# Side-chain requirements at a nanobody interface with a bacterial kinase domain

The starting design is a 123-residue nanobody (VHH), modelled against a largely helical surface of a bacterial phosphoribulokinase/uridine kinase domain-containing protein. All structures and effects described here are predicted, and none rests on measurement.

Target sequence: MKVNVLAISGISGAGKTTLAKALAKQLKATCLHLDEFDETSTAPEDYLRWYEEGENYAQWDYATLAQTLQTLKTGEIVIHPASKSLLKPTRYIIFDAPLGYLHQQTGKFIDTCIHLELPLDVSLARRTIRDFKQNGKSKEELLAELDFYLHYSRKLFCDKNLKESADLIIDGLFDTALQVQTINDYLGLSR

Starting design: EVQLLESGGGEVQPGGSLRLSCAASGFTIDYNFMSWYRQAPGKQREWVSTIYIDGSTYYAESVKGRFTISRDNAKNTLYLQMSSLRAEDTAVYYCATYLPTWKSTDPTWKEYWGQGTLVTVKP

Structure prediction before any mutation:
């Protein structure tokens, strides 16, 4: 049985986690999230410097995630290294993969990459509301984040390379049901 | 390694002046939003002043017209020039910034604070 890895890429706030869970439920698929492996992985501490130095995705070292994907693609059960849950090699593996194909270490296991596109203003608004309401940020803290965004970090949220590399682009503003339907149509699984 | 080190505190008479310094290392201050805060004994820490990346400055109402925030990018140092000091200005003064940290392309932000410098304005 061939195990097919369906990745969902997108910037913060695009709704990747929600779509991944919904698609996994419909396809009865194992679901992996890249951020679940953060504790066993390394990434650039200064993303602006990483960007300015040429965007070397090899600086994202997610070896345990890569091994997990490899094992699942061979048709073997694996214990999730962080959560300790049982991961079954289902026909589809849904991979919440913010880096998509651009991160070769994990991207080489992706069979189809679906990019969830979100306008930068919507992404910024969602993050700002979350940080104010949910994380208890002060006005001064939020102004600091916006000041940095305007001068430096906005370009880091540009999804051009993710979008150009992806197999399918889906509007992140659609509701989840429409997003799932669009993917099903693309895969020839229409209902 | 991000560090902030305040200096220049001391005792001063009412109406006097002091200049506080905050030496930064491990990051460049002209790329960042920089602030002064203060904490009087038994009170919560309160915002005093901020300088933005573009050089614009803002002040709490209680210090407006008396305090001036500035920076020297060559020395990587933030300043607070305090004048017309009052007993109510007695506090430990802290410099602070926020710097992004990244995991999985999701930004998170971490606060960095100095250890503080004590300013005492005699009654």
């Amino acid at each position: 049985m061939k195990v097919n890895v369906l990745a969902i890429s997108g910037i913060s706030g695009a709704g990747k986690t929600t779509l991944a869970k919904a698609l996994a439920k419909q396809l009865k698929a194992t679901c992996l999230h890249l951020d679940e492996f953060d504790e066993t992985s390394t990434a650039p501490e200064d993303y602006l410097r990483w960007y300015e130095e040429g965007e070397n995705y090899a600086q994202w070292d997610y070896a345990t995630l890569a091994q997990t994907l490899q094992t699942l693609k061979t048709g073997e059960i694996v214990i999730h290294p962080a959560s300790k849950s049982l991961l079954k090699p289902t026909r589809y593996i849904i991979f919440d993969a913010p880096l998509g194909y651009l991160h070769q270490q994990t991207g080489k296991f992706i069979d189809t990459c679906i990019h969830l596109e979100l306008p930068l203003d919507v992404s910024l608004a969602r993050r700002t509301i979350r940080d104010f309401k949910q994380n208890g940020k002060s006005k001064e803290e939020l102004l600091a984040e916006l000041d940095f965004y305007l001068h430096y970090s906005r370009k880091l949220f540009c999804d051009k390379n993710l979008k150009e590399s992806a197999d399918l682009i889906i509007d992140g503003l659609f509701d989840t049901a429409l997003q799932v339907q669009t993917i099903n149509d693309y895969l020839g699984l229409s209902r | 390694e991000v560090q902030l080190l305040e200096s220049g505190g001391g005792e001063v008479q009412p109406g006097g002046s002091l200049r506080l310094s905050c030496a930064a290392s491990g990051f460049t201050i002209d790329y960042n939003f920089m602030s002064w805060y203060r904490q009087a004994p038994g009170k919560q820490r309160e915002w005093v002043s901020t300088i933005y990346i573009d050089g614009s400055t803002y002040y709490a109402e209680s210090v407006k017209g008396r305090f001036t925030i500035s920076r020297d990018n060559a020395k990587n140092t933030l300043y607070l020039q305090m004048s017309s000091l009052r007993a109510e200005d007695t506090a430990v003064y802290y410099c602070a910034t926020y710097l992004p940290t990244w995991k999985s392309t999701d930004p998170t932000w971490k606060e960095y604070w100095g250890q503080g410098t004590l300013v005492t304005v005699k009654p």

Residues are numbered sequentially along each chain, not by an antibody scheme. The binder's first two complementarity-determining loops, CDR1 and CDR2, lie along the target from Glu140 to Tyr152, with framework residue Trp47 resting on target Glu140. CDR3 shares this stretch and reaches across to target Asp38, Tyr47, Trp60 and Leu99. Each mutation is made in the binder, on the best design so far, termed the template.

## The CDR2 edge and the centre of CDR3

Tyr52Phe removes the hydroxyl from a CDR2 ring that lies against target Leu143 and Asp147. Set against the starting design, the mutant is predicted to bind better, and it becomes the template. Phe52 keeps only the Asp147 contact, while binder Trp102 gains a hydrogen bond to the backbone of target Glu45 and binder Tyr98 loses one to target Glu141. The hydroxyl appears dispensable, although these contacts do not clearly explain the gain.

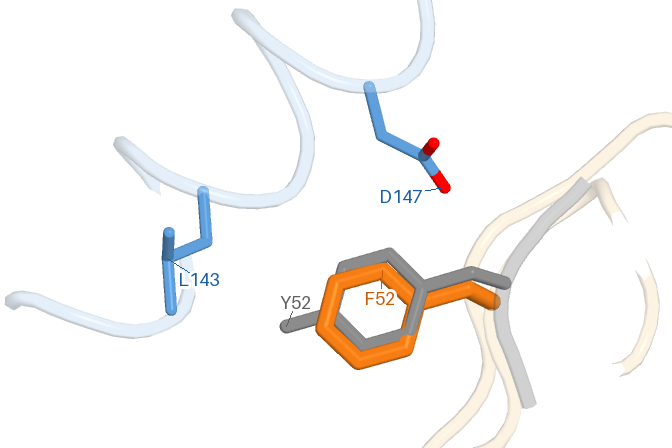
Tyr52Phe beside target Leu143 and Asp147, with the old side chain in gray, the new one in orange and target residues in blue. Here and below, any dashes link polar atoms that lie close in one sampled model; the text follows the consensus of the predictions, so the two can differ.

Thr105Leu enlarges a CDR3 residue that touches target Trp60, Pro98 and Leu99. The predicted result is a neutral change, and the template stands. Leucine retains Trp60 and Leu99, loses Pro98 and adds a backbone hydrogen bond with target Tyr47, so gain and loss may cancel.

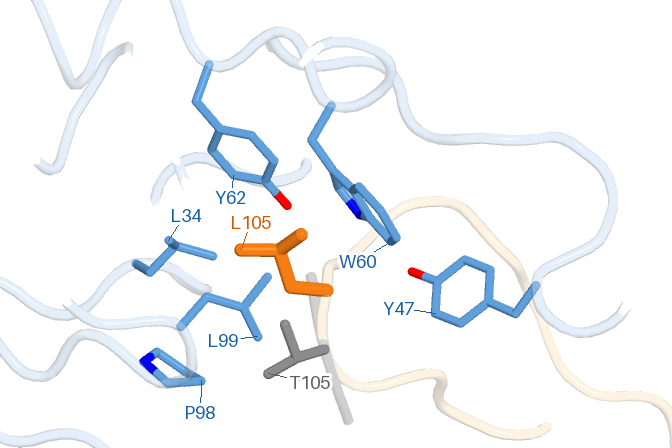
Thr105Leu with target Tyr47, Trp60, Pro98 and Leu99.

Trp102Tyr replaces a CDR3 indole that contacts target Glu45, Asp46, Tyr47, Phe148 and Leu156 and hydrogen-bonds to the Glu45 backbone. With tyrosine in place, predicted binding is weaker than for the template. The hydrogen bond and the contacts with Phe148 and Leu156 disappear, suggesting that a single ring cannot span this site.

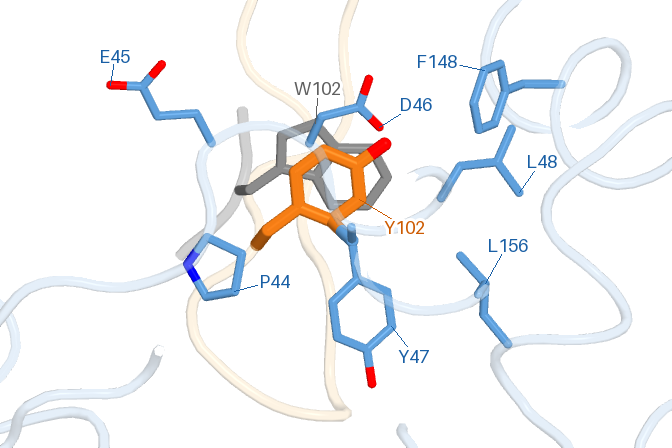
Trp102Tyr with target Glu45, Asp46, Tyr47, Phe148 and Leu156.

Ile53Phe alters a CDR2 residue that sits against target Asp147, His151 and Tyr152 and makes a backbone hydrogen bond with Asp147. Compared with the template, the mutant's computed binding is far inferior. The binder cannot be placed reliably, so new contacts cannot be described; the site may be sensitive to side-chain shape.

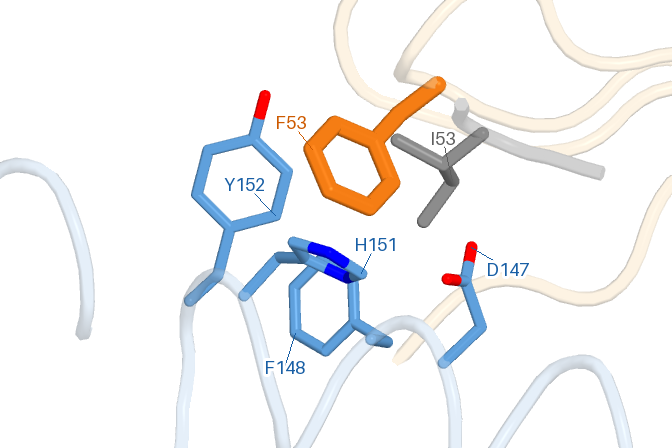
Ile53Phe with target Asp147, Phe148, His151 and Tyr152.

## CDR1 and the surface around target Tyr47

Tyr31Lys exchanges a CDR1 ring resting on target Tyr152 for a flexible, positively charged chain. The prediction is an improvement, and the mutation joins Tyr52Phe in the template. Lys31 still lies against Tyr152 and adds a backbone hydrogen bond with it. Its methylene groups plausibly replace the ring's packing while allowing a closer backbone approach.

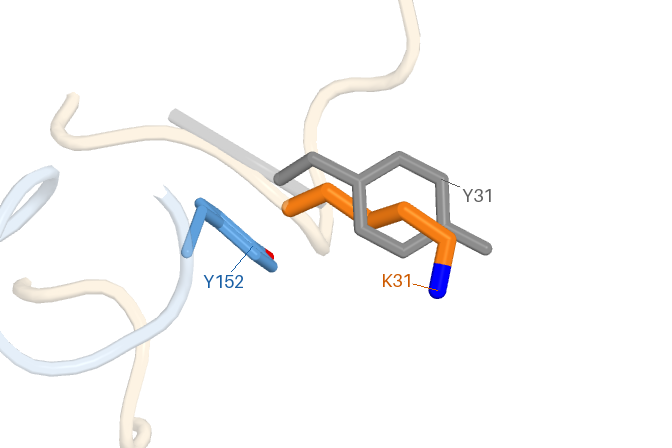
Tyr31Lys beside target Tyr152.

Trp102Arg puts a cation where the indole touches target Glu45, Asp46, Tyr47, Phe148 and Leu156. With arginine present, binding is expected to be weaker than for the template. Only the Glu45 and Tyr47 contacts remain, and no salt bridge forms despite the nearby acids. A new backbone hydrogen bond between binder Lys103 and target Tyr62 apparently cannot repay the lost packing.

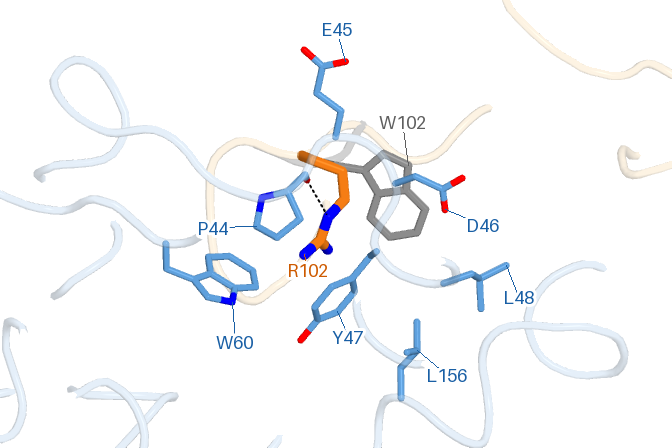
Trp102Arg with target Glu45, Asp46, Tyr47 and Leu156.

Trp102Leu presents a smaller aliphatic group to the same five target residues. Set against the template, its modelled binding is inferior. Leucine touches target Asp46 and Phe148 and forms a main-chain hydrogen bond with Tyr47, while binder Thr105 shifts from target Pro98 and Leu99 to Tyr47 and Leu156. Hydrophobicity without the indole's breadth seems insufficient.

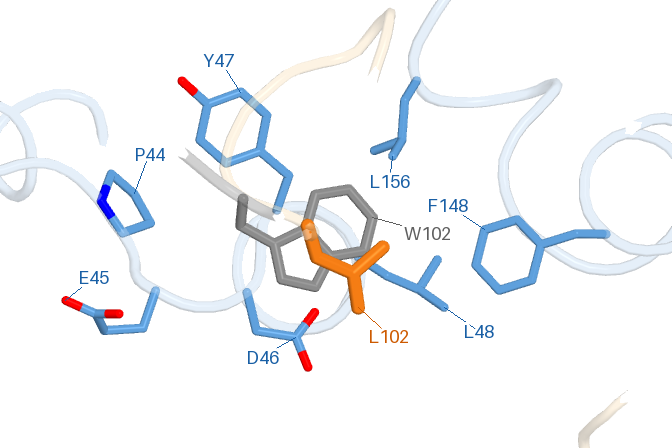
Trp102Leu with target Asp46, Tyr47, Phe148 and Leu156.

Trp102Glu replaces that same broadly packed indole with a carboxylate. The predicted outcome is a large setback, and the template keeps its tryptophan. Glutamate only grazes target Glu45, and binder Thr105 again leaves target Pro98 and Leu99. Repulsion from target Glu45 and Asp46 probably compounds the loss of aromatic surface.

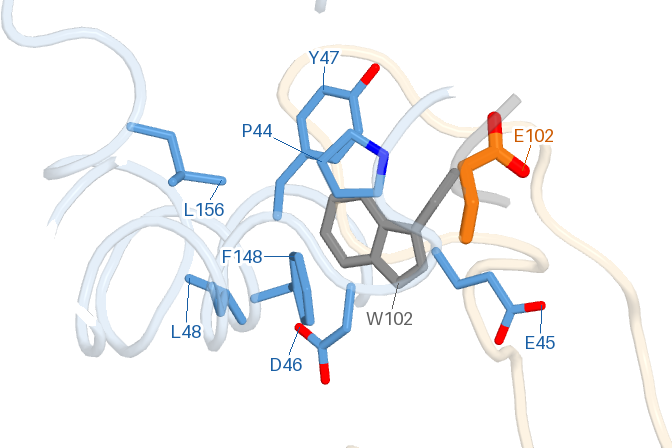
Trp102Glu with target Glu45, Asp46, Tyr47 and Phe148.

## The helical face around target Asp147

Phe33Met changes a CDR1 ring covering target Glu140, Leu143, Ala144 and Asp147. With methionine in place, predicted binding is about the same as for the template, which is retained. Met33 keeps all but Asp147. Added packing by binder Tyr98 and Trp109 may offset the losses, which include the backbone hydrogen bond of binder Lys31.

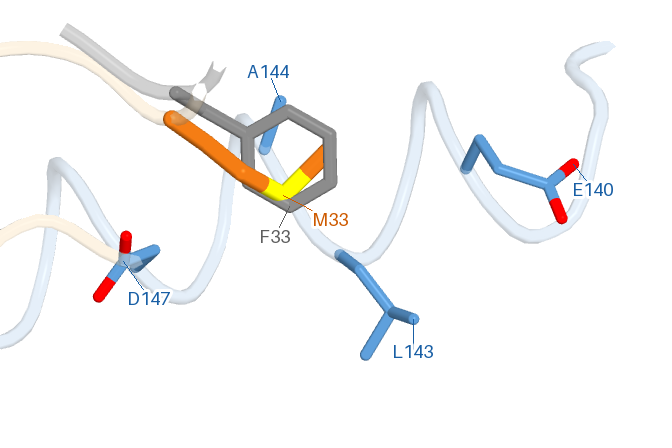
Phe33Met with target Glu140, Leu143, Ala144 and Asp147.

Ile53Phe is now made on the template containing Lys31, where isoleucine still contacts target Asp147, His151 and Tyr152. In this comparison, computed binding proves far inferior. Once more no dependable binding arrangement emerges, which suggests that the intolerance does not depend on binder residue 31.

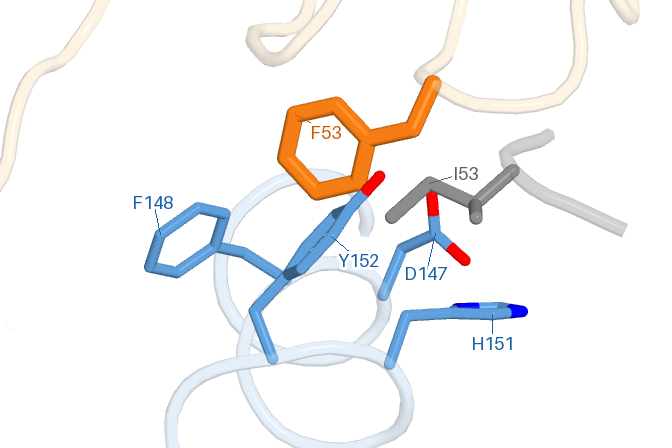
Ile53Phe among target Asp147, Phe148, His151 and Tyr152.

Trp109Ala cuts back a CDR3 side chain lying on target Glu145 and Phe148 to a methyl group. The prediction is a large improvement, and this mutant becomes the template. Ala109 retains only Phe148, but binder Ile53 now reaches target Phe148 and binder Pro100 reaches target Tyr47. Binder Trp102 trades packing on target Glu45 and Phe148 for Pro44, and binder Phe33 leaves target Glu140. The bulky indole at 109 may have kept neighbouring residues from settling into a better arrangement.

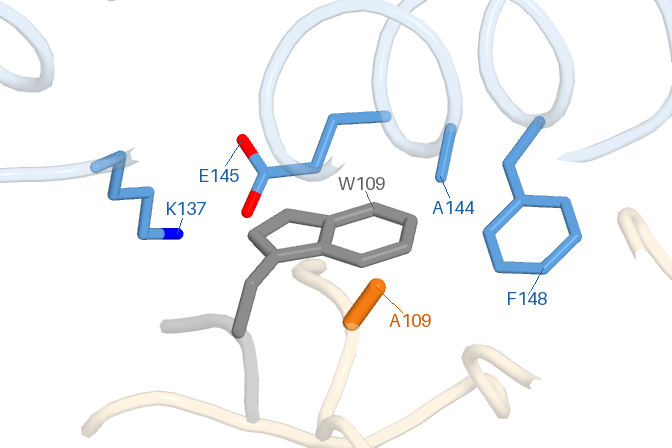
Trp109Ala with target Lys137, Ala144, Glu145 and Phe148.

Thr108Leu replaces a CDR3 residue that hydrogen-bonds to target Lys137 and Glu145. With leucine there, binding is predicted to be far weaker than for the template. Leu108 makes no persistent target contact, and the contacts just gained by binder Ile53 and Pro100 are lost. The threonine hydroxyl probably anchors the loop to two charged partners that a hydrocarbon cannot satisfy.

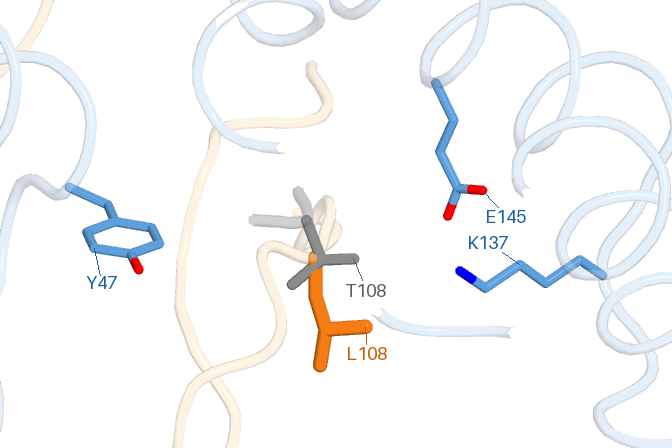
Thr108Leu with target Tyr47, Lys137 and Glu145.

Phe33Met recurs on the template containing Ala109, where the ring touches target Leu143, Ala144 and Asp147. Against this template, its modelled binding is far inferior. Methionine loses Asp147, as it did when the mutation was neutral, so that contact alone does not explain the difference. One possibility is that the earlier tolerance relied on binder Trp109.

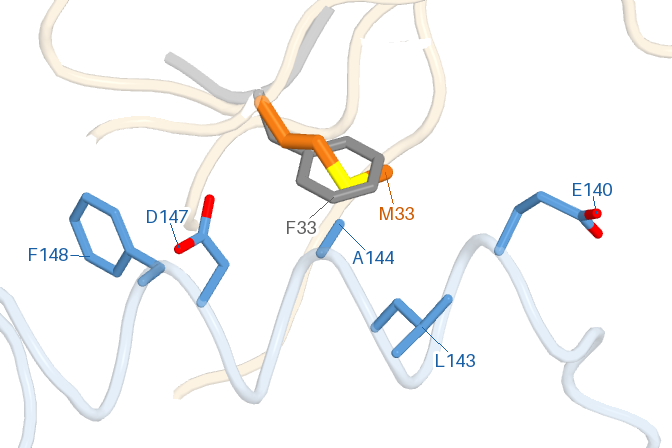
Phe33Met with target Leu143, Ala144, Asp147 and Phe148.

Ile53Leu moves the branch point of a side chain that now contacts target Asp147, Phe148, His151 and Tyr152. The computed result is a large setback. Leucine preserves the backbone hydrogen bond with Asp147 but loses Phe148, and binder Phe33 parts from target Asp147. Together with the phenylalanine mutants, this points to a site that fits the β-branched shape of isoleucine closely.

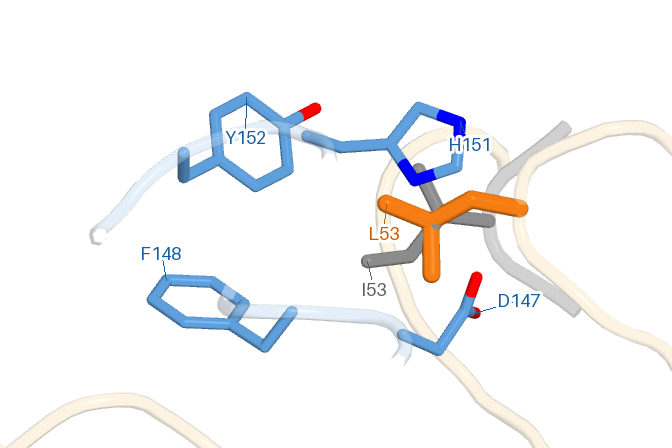
Ile53Leu with target Asp147, Phe148, His151 and Tyr152.

## CDR3 beside target Trp60 and Asp38

Thr105Val substitutes a methyl for the hydroxyl of a residue resting on target Trp60 and Leu99. With valine in place, expected binding is far weaker than for the template. Valine keeps both contacts and adds target Pro98, while binder Ala109 moves from target Phe148 to Glu145. The contacts do not account for so large a penalty, nor does hydroxyl loss alone, since leucine was tolerated on an earlier template.

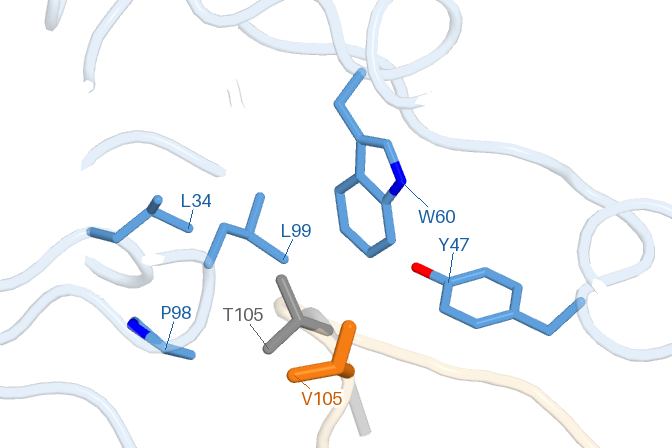
Thr105Val with target Trp60, Pro98 and Leu99.

Ser104Arg lengthens a small residue that touches target Asp35 and hydrogen-bonds to Asp38. Set against the template, the mutant's predicted binding is far inferior. Arg104 forms a salt bridge with target Asp38, and binder Asp106 forms another with target Arg130. However, binder Pro100 and Trp102 lose their packing on target Tyr47 and Pro44, respectively, and binder Lys31 loses its backbone hydrogen bond. Accommodating arginine seems to cost more than the ion pairs return.

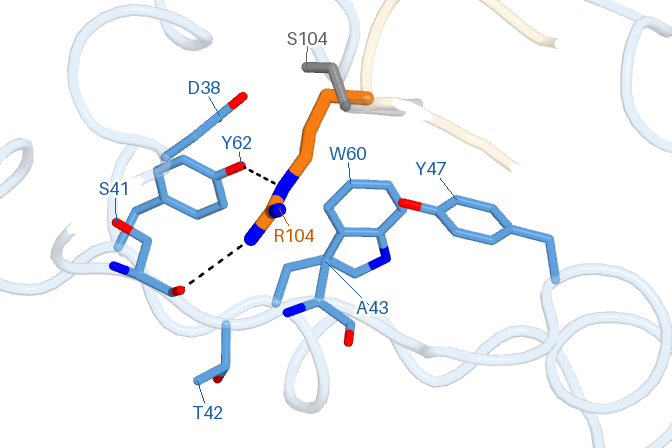
Ser104Arg with target Asp38, Tyr47, Trp60 and Tyr62.

## The interface as a whole

The best design of the series is Tyr31Lys + Tyr52Phe + Trp109Ala. It is predicted to bind far better than the starting design, and its interface is modelled with confidence.

Final design: EVQLLESGGGEVQPGGSLRLSCAASGFTIDKNFMSWYRQAPGKQREWVSTIFIDGSTYYAESVKGRFTISRDNAKNTLYLQMSSLRAEDTAVYYCATYLPTWKSTDPTAKEYWGQGTLVTVKP

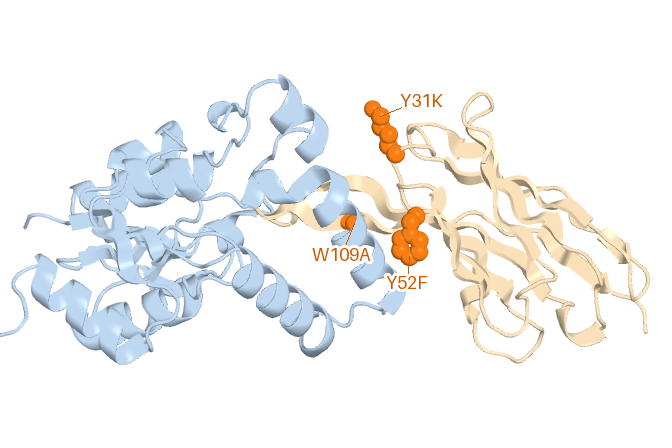
The final complex, with the target in pale blue, the binder in pale orange and the side chains that differ from the start as orange spheres.

Two regions carry the modelled interface. On the target's helical face from Leu143 to Tyr152, the predictions favor a binder with phenylalanine at 33 and isoleucine at 53, supported by lysine at 31 and phenylalanine at 52 in place of tyrosines. Around target Pro44, Tyr47 and Trp60, they favor tryptophan at binder position 102, which combines broad packing with hydrogen bonding to the target backbone.

Further along CDR3, the predictions favor small side chains: serine at 104 and threonine at 108 to hydrogen-bond with charged target residues, threonine at 105, and alanine at 109. They disfavor bulk at 104 or 109, leucine at 108, a different shape at 53, and smaller or charged residues at 102, especially an acid. Even conservative substitutions at 33 and 105 carry large predicted penalties on the final template, so tolerance on one template should not be assumed on another.